The target is a DUF3775 domain-containing protein from Pseudomonas: MTYVLKQLSAAEIRRIGDLSRAMIEDGPSVVRIGELDLDRVFNRTPEEAALADGISALSREKKLELIALTYFGRGDASDEEPEAGIARLRRIFERDSDEEIADKIVGKSPALASYLDNALAKIEA

The starting binder is a nanobody: QVQLVESGGGLVQAGGSLRLSCAASGSISSFRVAGWYRQAPGKQRELVAAILRSGETLYADSVKGRFTLSRDNAKNTVYLQMNSLKPEDTAVYYCNVQGVKQYWGQGTQVTVSS

A model of the two together, with the target as the first chain:
Amino acid sequence: MTYVLKQLSAAEIRRIGDLSRAMIEDGPSVVRIGELDLDRVFNRTPEEAALADGISALSREKKLELIALTYFGRGDASDEEPEAGIARLRRIFERDSDEEIADKIVGKSPALASYLDNALAKIEA
Amino acid sequence: QVQLVESGGGLVQAGGSLRLSCAASGSISSFRVAGWYRQAPGKQRELVAAILRSGETLYADSVKGRFTLSRDNAKNTVYLQMNSLKPEDTAVYYCNVQGVKQYWGQGTQVTVSS
């Protein structure tokens, strides 16, 4: 049995994936005399900010669905029915704060887009 | 709420060593940047060392070769090993992590006597 999205639209999920892809491939190349390394530490790129802000703005219920789908797309429920697996994955994070959930999603950024693509492919099949 | 707990500060003689620890609630590997800042009396807070999500480390020139930053993802802890300490290293040291926003510890005092 497949999974029907409960909080997010597929368009919202694809938008987050697009933000993740843009963050990885684009970064400002700004050189300041004596401050190059510090600039990398202090300043988020606009792309990093867009992803982080986009995820932070989601309701708690949308964040919980998104993190469950992220791990589902990573393969963390490969031996479970999709609805049961996604429900279990969501429950793992239900004790986390909104900020903790958002941090964990952003922290998958190198692969976040591919995880979300995988999740959508599996639930649309 | 991400919470940071610093430990390991204290009084040490010049040439000595200290190891600072910063334990985070949540997954330290999820943060874009984790590291240490310091603030001496009458001075602005300055970056000492940082570790990026990639594992790349960055150091202030004044501490290169003497300080080593490391991360233990299993313990959600960042460590600053401070060797060959000098009186000018005297400061309050602050743990900082950068996720969806910046999170700061309360600071730990390091005092290096000559």

The site spans two stretches of target helix and loop, roughly Leu36 to Ser56 and Ser97 to Pro110. Numbering runs sequentially along each chain, without an antibody scheme. Every structure and binding outcome here is computed, not measured.

Does changing Gly99 to Lys affect binding? This CDR3 glycine grazes the target's Arg44 and Asp103. Yes, predicted binding is much weaker, and no reliable pose emerges. The loop may need glycine's small size or backbone flexibility.

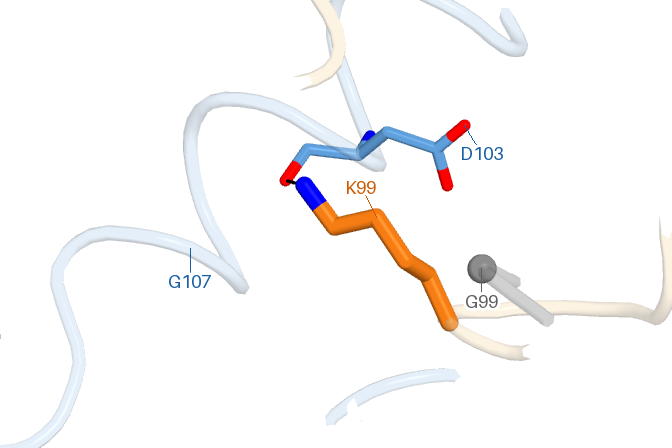
Gly99 to Lys near the target's Asp103 and Gly107, with the old side chain gray, the new one orange and target residues blue. In every panel, a dashed line is a polar contact in that particular model; the text goes by what most predictions agree on, which may be fewer bonds.

Is a mutant with Ala50 to Gln and Leu58 to Ile preferred? In CDR2, Ala50 rests on the target's Val41, while Leu58 brushes its Asp37 and Val41. No, the starting design is predicted to bind far better. The mutant's placement is uncertain, though polar glutamine could be awkward against valine.

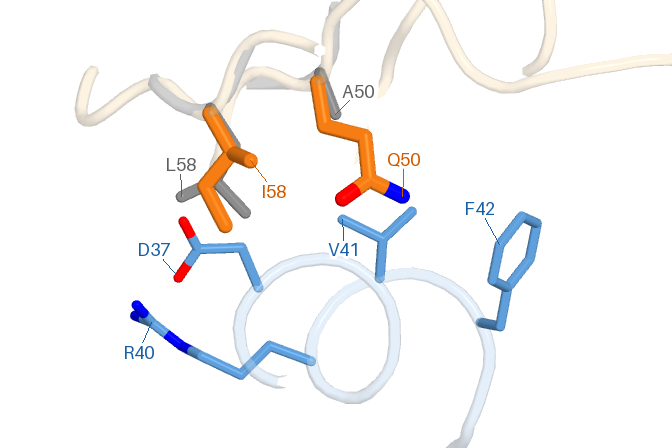
Ala50 to Gln and Leu58 to Ile, overlaid on the earlier pose beside the target's Asp37, Arg40, Val41 and Phe42.

What should we expect from Phe31 to Leu, Val100 to Ala and Tyr103 to Arg? All three original residues contact the target's Asp103, and Val100 also meets its Ala102. Little change in binding is expected, so we keep the starting design. Leu31 makes less contact, but Arg103 forms salt bridges with the target's Glu99 and Asp103, and Ala100 hydrogen-bonds through its backbone to the target's Arg44 and Asp103. Gains and losses may cancel.

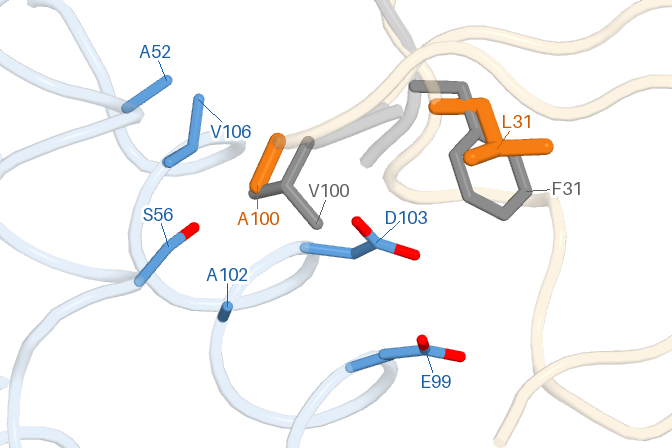
Phe31 to Leu and Val100 to Ala, with target residues including Ala102 and Asp103.

Would Arg32 to Phe, Val33 to Ala and Arg53 to Ile give a firmer hold? Arg32 hydrogen-bonds to the target backbone at Arg40 and Val41, Val33 leans on that valine, and Arg53 skims the surface near the target's Val106. No, the predicted hold is about the same, and the mutations are dropped. The pose shifts, Ala33 loses steady contact, and Phe32 settles against the target's Met23, Arg44, Glu48, Ala52 and Val106, perhaps trading hydrogen bonds for packing.

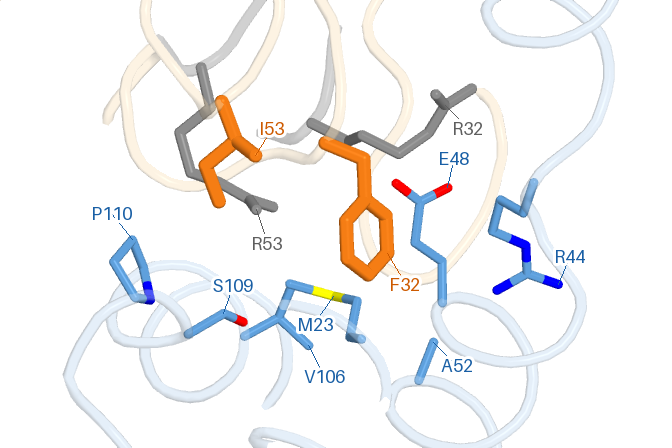
Arg32 to Phe and Arg53 to Ile, with target residues including Met23, Glu48 and Val106.

Is binding tighter, looser or the same with Ser30 to Thr, Arg32 to Ser and Arg53 to Thr? Arg32 supplies those backbone bonds, while Ser30 and Arg53 lightly touch the region around the target's Gly107. Much looser, by prediction, with no dependable pose. Serine may be too short to replace either arginine's bonds or phenylalanine's packing at position 32.

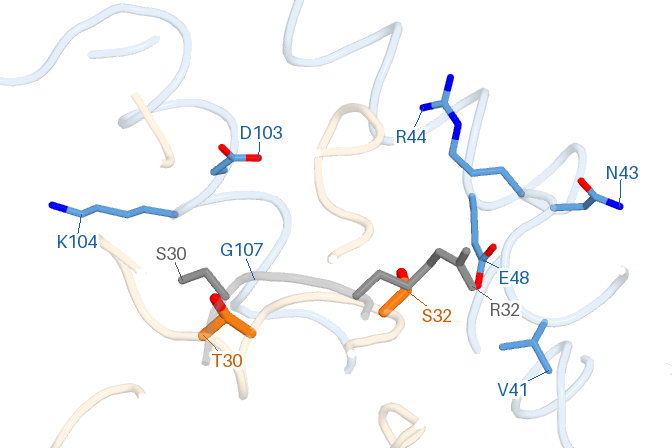
Ser30 to Thr and Arg32 to Ser, with target residues including Val41, Arg44 and Asp103.

How does the binder fare after Arg32 to Thr, Arg53 to Tyr and Val100 to Tyr? Arg32 grips the target backbone, Arg53 is peripheral, and Val100 sits against the target's Ala102 and Asp103. It probably binds far less well, and cannot be placed with confidence. A short residue at 32 and a bulky ring at 100 are both plausible causes.

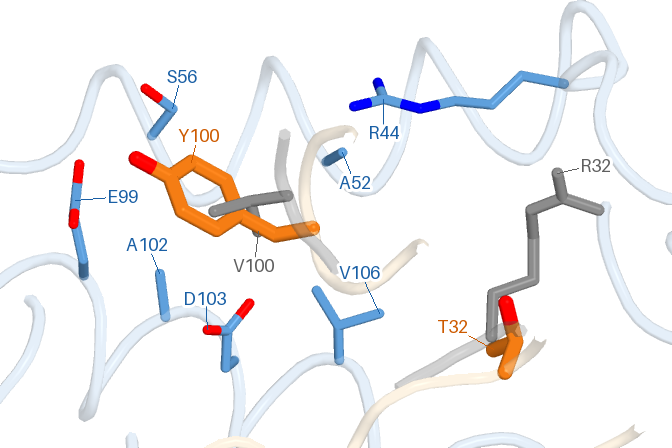
Arg32 to Thr and Val100 to Tyr, with target residues including Arg44, Ala102 and Asp103.

Do Leu58 to Phe and Lys101 to Leu make a difference? Leu58 lies lightly against the target's Asp37 and Val41, and Lys101 forms a salt bridge with its Glu99. Yes, predicted binding weakens, and the pose is unresolved. Leucine cannot pair with glutamate, which may account for part of the loss.

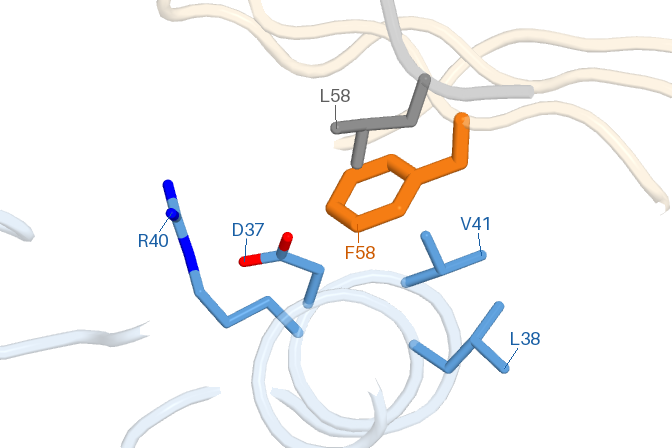
Leu58 to Phe beside the target's Asp37, Leu38, Arg40 and Val41.

Does a mutant with Phe31 to His, Glu56 to Asp and Gly99 to Asn engage the target better? Phe31 and, faintly, Gly99 touch the target's Asp103, while Glu56 pairs with its Arg40. No, the prediction strongly favors the starting design and offers no trustworthy pose. Losing the glycine is again suspect, though the shorter acid might also struggle to reach its partner.

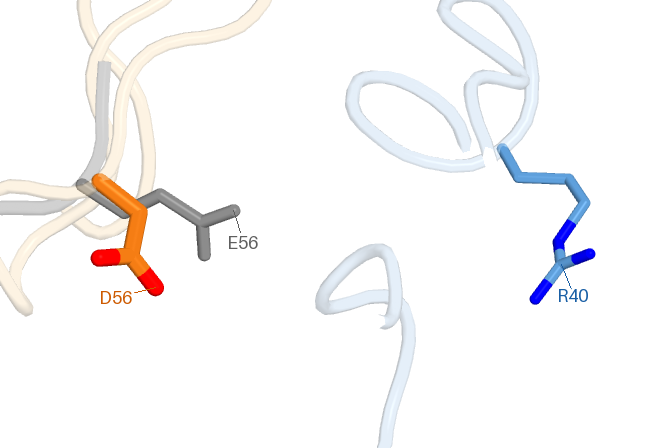
Glu56 to Asp near the target's Arg40.

What is the effect of Ser30 to Asn, Gln98 to Leu and Tyr103 to Asn? Ser30 skims the target's Asp103, Lys104 and Gly107. Gln98 hydrogen-bonds to the target backbone at Val41, and Tyr103 to the target's Asp103. Binding is expected to improve, and this mutant becomes the working design. Asn30 now fits against the target's Asp103 and Lys104, Leu98 lies on its Phe42 and Arg44, and Asn103 bonds to its Glu99. Closer packing may help, but no single mutation can take the credit.

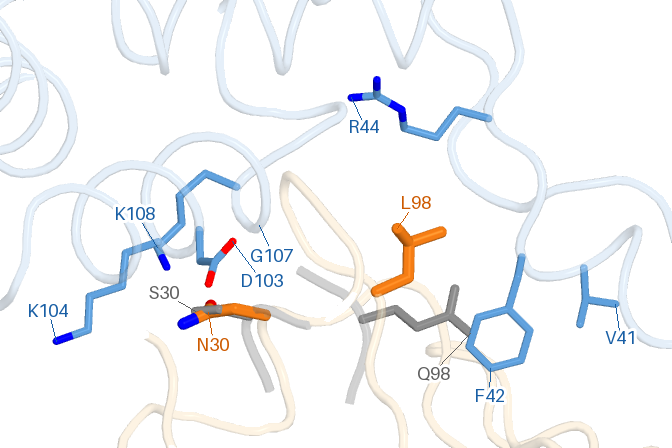
Ser30 to Asn and Gln98 to Leu, with target residues including Phe42, Arg44, Asp103 and Lys104.

Would the hold be firmer with Gly26 to Ala and Asn96 to Ser? Gly26 just reaches the target's Glu100, and Asn96 rests on its Phe42. Yes, the predicted hold is firmer, and both mutations join the working design. Ser96 keeps the contact, Ala26 has no steady partner, and the binder's Val2 and Asn103 lose their interactions with the target's Glu99. These contacts do not explain the gain.

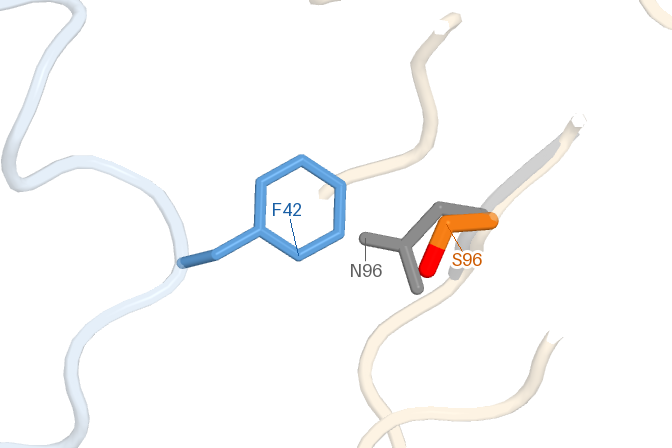
Asn96 to Ser beside the target's Phe42.

What is the verdict on Gly99 to Arg? The glycine now only brushes the target's Asp103. Predicted binding is much looser. Arginine gains no salt bridge, while the binder's Val100 loses its backbone bond to the target's Asp103 and Asn30 loses contact with the target's Lys104. As with lysine, a side chain here seems to disturb the loop's fit, despite the nearby opposite charge.

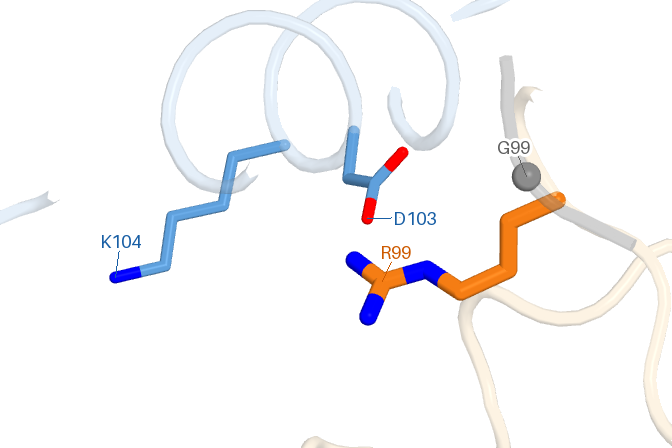
Gly99 to Arg near the target's Asp103 and Lys104.

How well does it bind after Asn30 to Arg and Val33 to Ala? Asn30 lies against the target's Asp103 and Lys104, and Val33 covers its Val41 and Phe42. Probably far less well. Arg30 hydrogen-bonds to the target's Tyr71 but approaches its positively charged Lys108, and Ala33 retains only the phenylalanine contact. Repulsion is an appealing explanation, since Ala33 appeared earlier in a neutral mutant, although that one had a shifted pose.

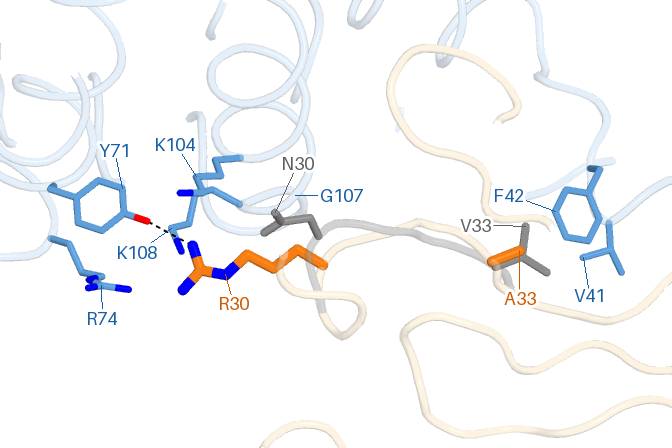
Asn30 to Arg and Val33 to Ala, with target residues including Val41, Phe42, Tyr71 and Lys108.

Do Ala50 to Arg and Tyr59 to Phe alter binding? Both original residues graze the target's Leu38, and Ala50 also its Val41 and Phe42. Yes, the mutant is predicted to bind more weakly. Phe59 has no lasting contact, while Arg50 presses on the target's Val41 and Phe42. Placing a charge against this hydrophobic patch may cost more than the packing returns.

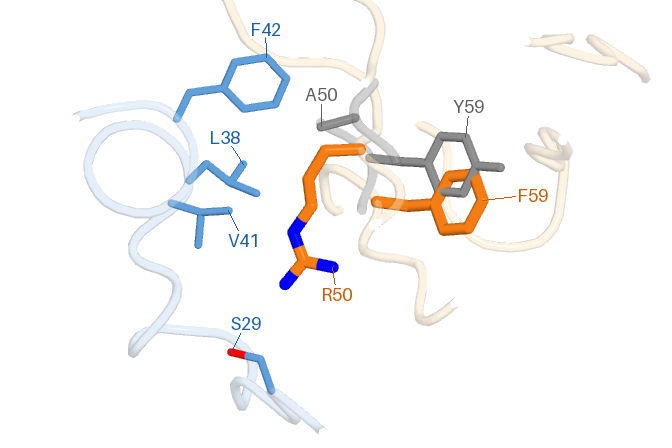
Ala50 to Arg and Tyr59 to Phe, with the target's Ser29, Leu38, Val41 and Phe42.

Is Tyr59 to Trp preferred on its own? The tyrosine makes only glancing contact with the target's Leu38. No, neither is predicted to bind better, so tyrosine stays. Tryptophan touches that leucine just as lightly, suggesting that extra ring surface has little to do here.

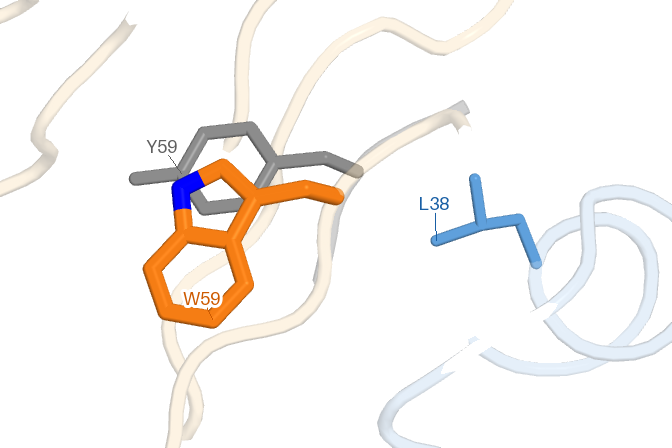
Tyr59 to Trp near the target's Leu38.

What do Ser96 to Tyr and Val100 to Leu do? Ser96 meets the target's Phe42. Val100 nestles among the target's Ala52, Ala102, Asp103 and Val106, with backbone bonds to its Arg44 and Asp103. Binding is expected to fall sharply, and no convincing pose is found. Both mutations add bulk where space may be tight.

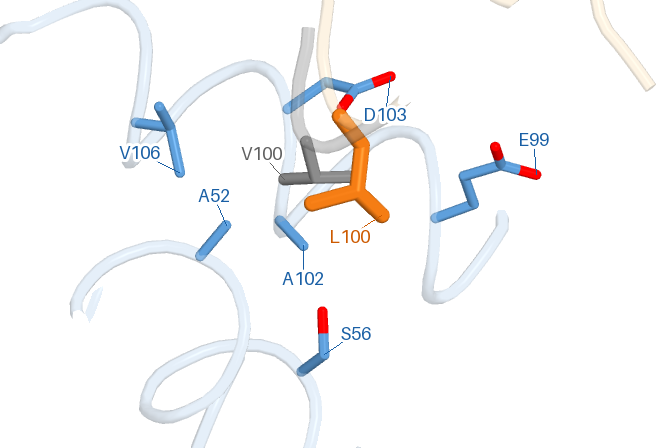
Val100 to Leu among target residues including Ala52, Ala102, Asp103 and Val106.

Would reverting Leu98 to Gln and Asn103 to Tyr strengthen the hold? Leu98 lies on the target's Phe42 and Arg44, and Asn103 now hardly reaches its Glu99. No, the predicted hold is about as firm, and the working design stays. Gln98 packs on the same partners, and Tyr103 regains its bond to the target's Asp103. This hints that Asn30 drove the earlier three-mutation gain, though the surrounding sequence has since changed.

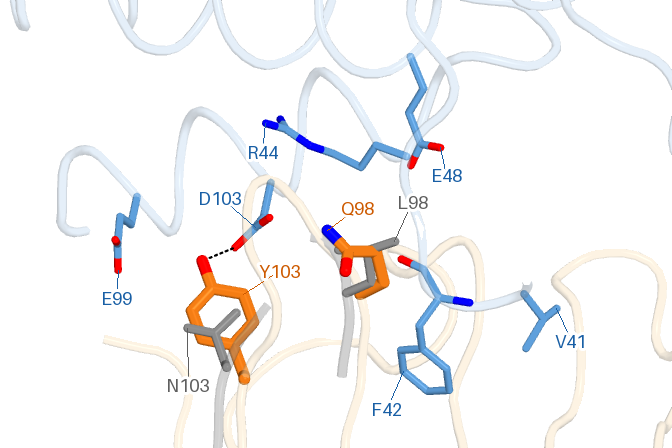
Leu98 to Gln and Asn103 to Tyr, with target residues including Phe42, Arg44, Glu99 and Asp103.

Does Ala26 to Tyr tighten binding, loosen it or leave it alone? This CDR1 alanine has no steady contact with the target. Predicted binding is tighter, and Tyr26 enters the working design. It packs against the target's Glu100 and Asp103 and hydrogen-bonds to the latter. This lone mutation earns the credit, probably because a long ring tipped with a hydroxyl reaches acidic residues that alanine cannot.

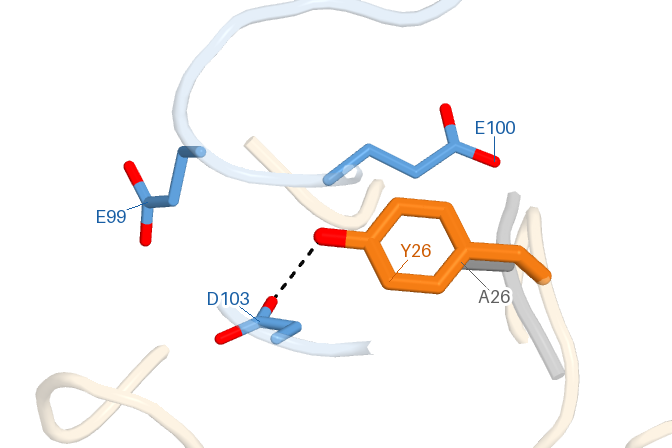
Ala26 to Tyr beside the target's Glu99, Glu100 and Asp103.

How does binding look after Arg32 to Tyr, Gly35 to Ile and Ala50 to Glu? Arg32 now forms a salt bridge with the target's Glu48 and bonds to its backbone at Val41 and Asn43. Gly35 brushes the target's Phe42, and Ala50 its Leu38 and Val41. It is probably far weaker, with no credible pose. Since phenylalanine was once tolerated at 32, crowding at 35 or charge at 50 may matter as much as losing arginine.

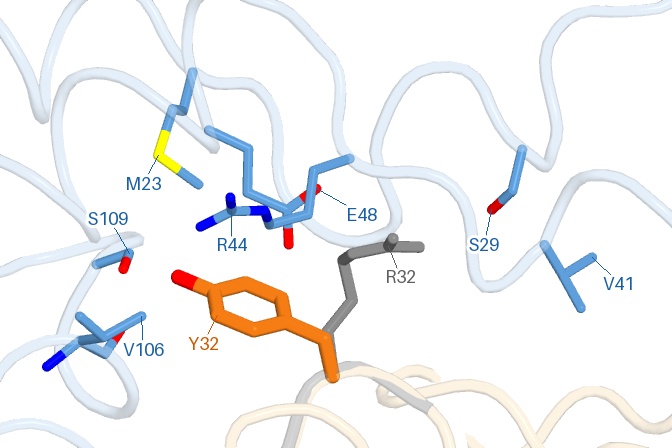
Arg32 to Tyr, overlaid on the earlier pose, with target residues including Val41, Arg44 and Glu48.

Do Tyr26 to Ser, Glu56 to Ile and Lys101 to Asn change binding? Tyr26 contacts the target's Glu100 and Asp103, Glu56 now just grazes its Leu36, and Lys101 pairs with its Glu99. Yes, predicted binding is weaker. Ser26 and Ile56 have no steady partners, and Asn101 replaces the salt bridge with a hydrogen bond. Losing tyrosine's reach likely contributes, and losing lysine's charge may too.

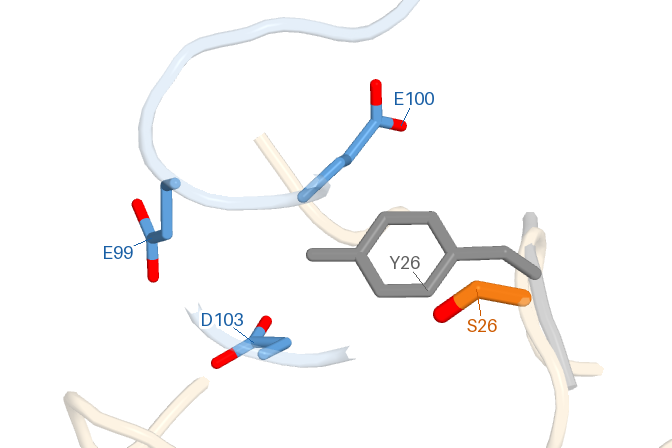
Tyr26 to Ser near the target's Glu99, Glu100 and Asp103.

The best design overall carries Gly26 to Tyr, Ser30 to Asn, Asn96 to Ser, Gln98 to Leu and Tyr103 to Asn. It is predicted to bind far better than the start, with a confidently modelled interface: QVQLVESGGGLVQAGGSLRLSCAASYSISNFRVAGWYRQAPGKQRELVAAILRSGETLYADSVKGRFTLSRDNAKNTVYLQMNSLKPEDTAVYYCSVLGVKQNWGQGTQVTVSS

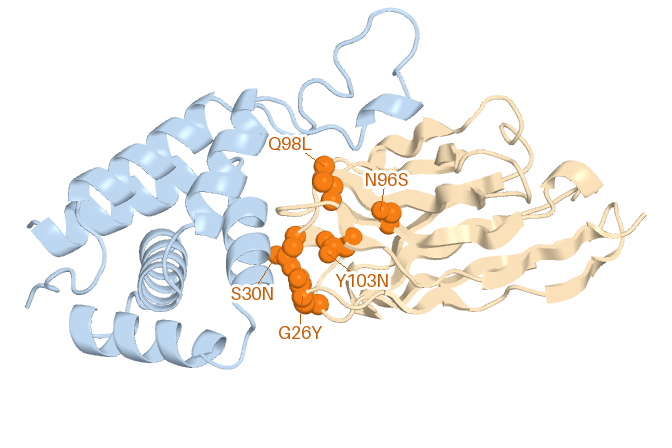
The final complex, with the target pale blue, the binder pale orange and side chains that differ from the start as orange spheres.

So what does this target want? The predictions favor mostly nonpolar cover for its Leu38, Val41 and Phe42, supplied by the binder's Val33, Tyr37, Leu47, Leu58 and Leu98, with small residues at 35, 50 and 96. Along the target's acidic helix, from Glu99 to Asp103, they favor the binder's Tyr26 for packing and a hydrogen bond, Phe31 for packing, Lys101 for a salt bridge, and a compact residue at 100 whose backbone can bond to the target. The binder's Arg32 ties down the target's Glu48 and nearby backbone, while neutral Asn30 suits the surface by the target's Lys104.

The clearest thing to avoid is replacing the binder's Gly99. The predictions also lean against bulk at binder positions 96 and 100, large polar or charged residues at 50, short ones at 32 and positive charge at 30, though those warnings all come from mutants with more than one change.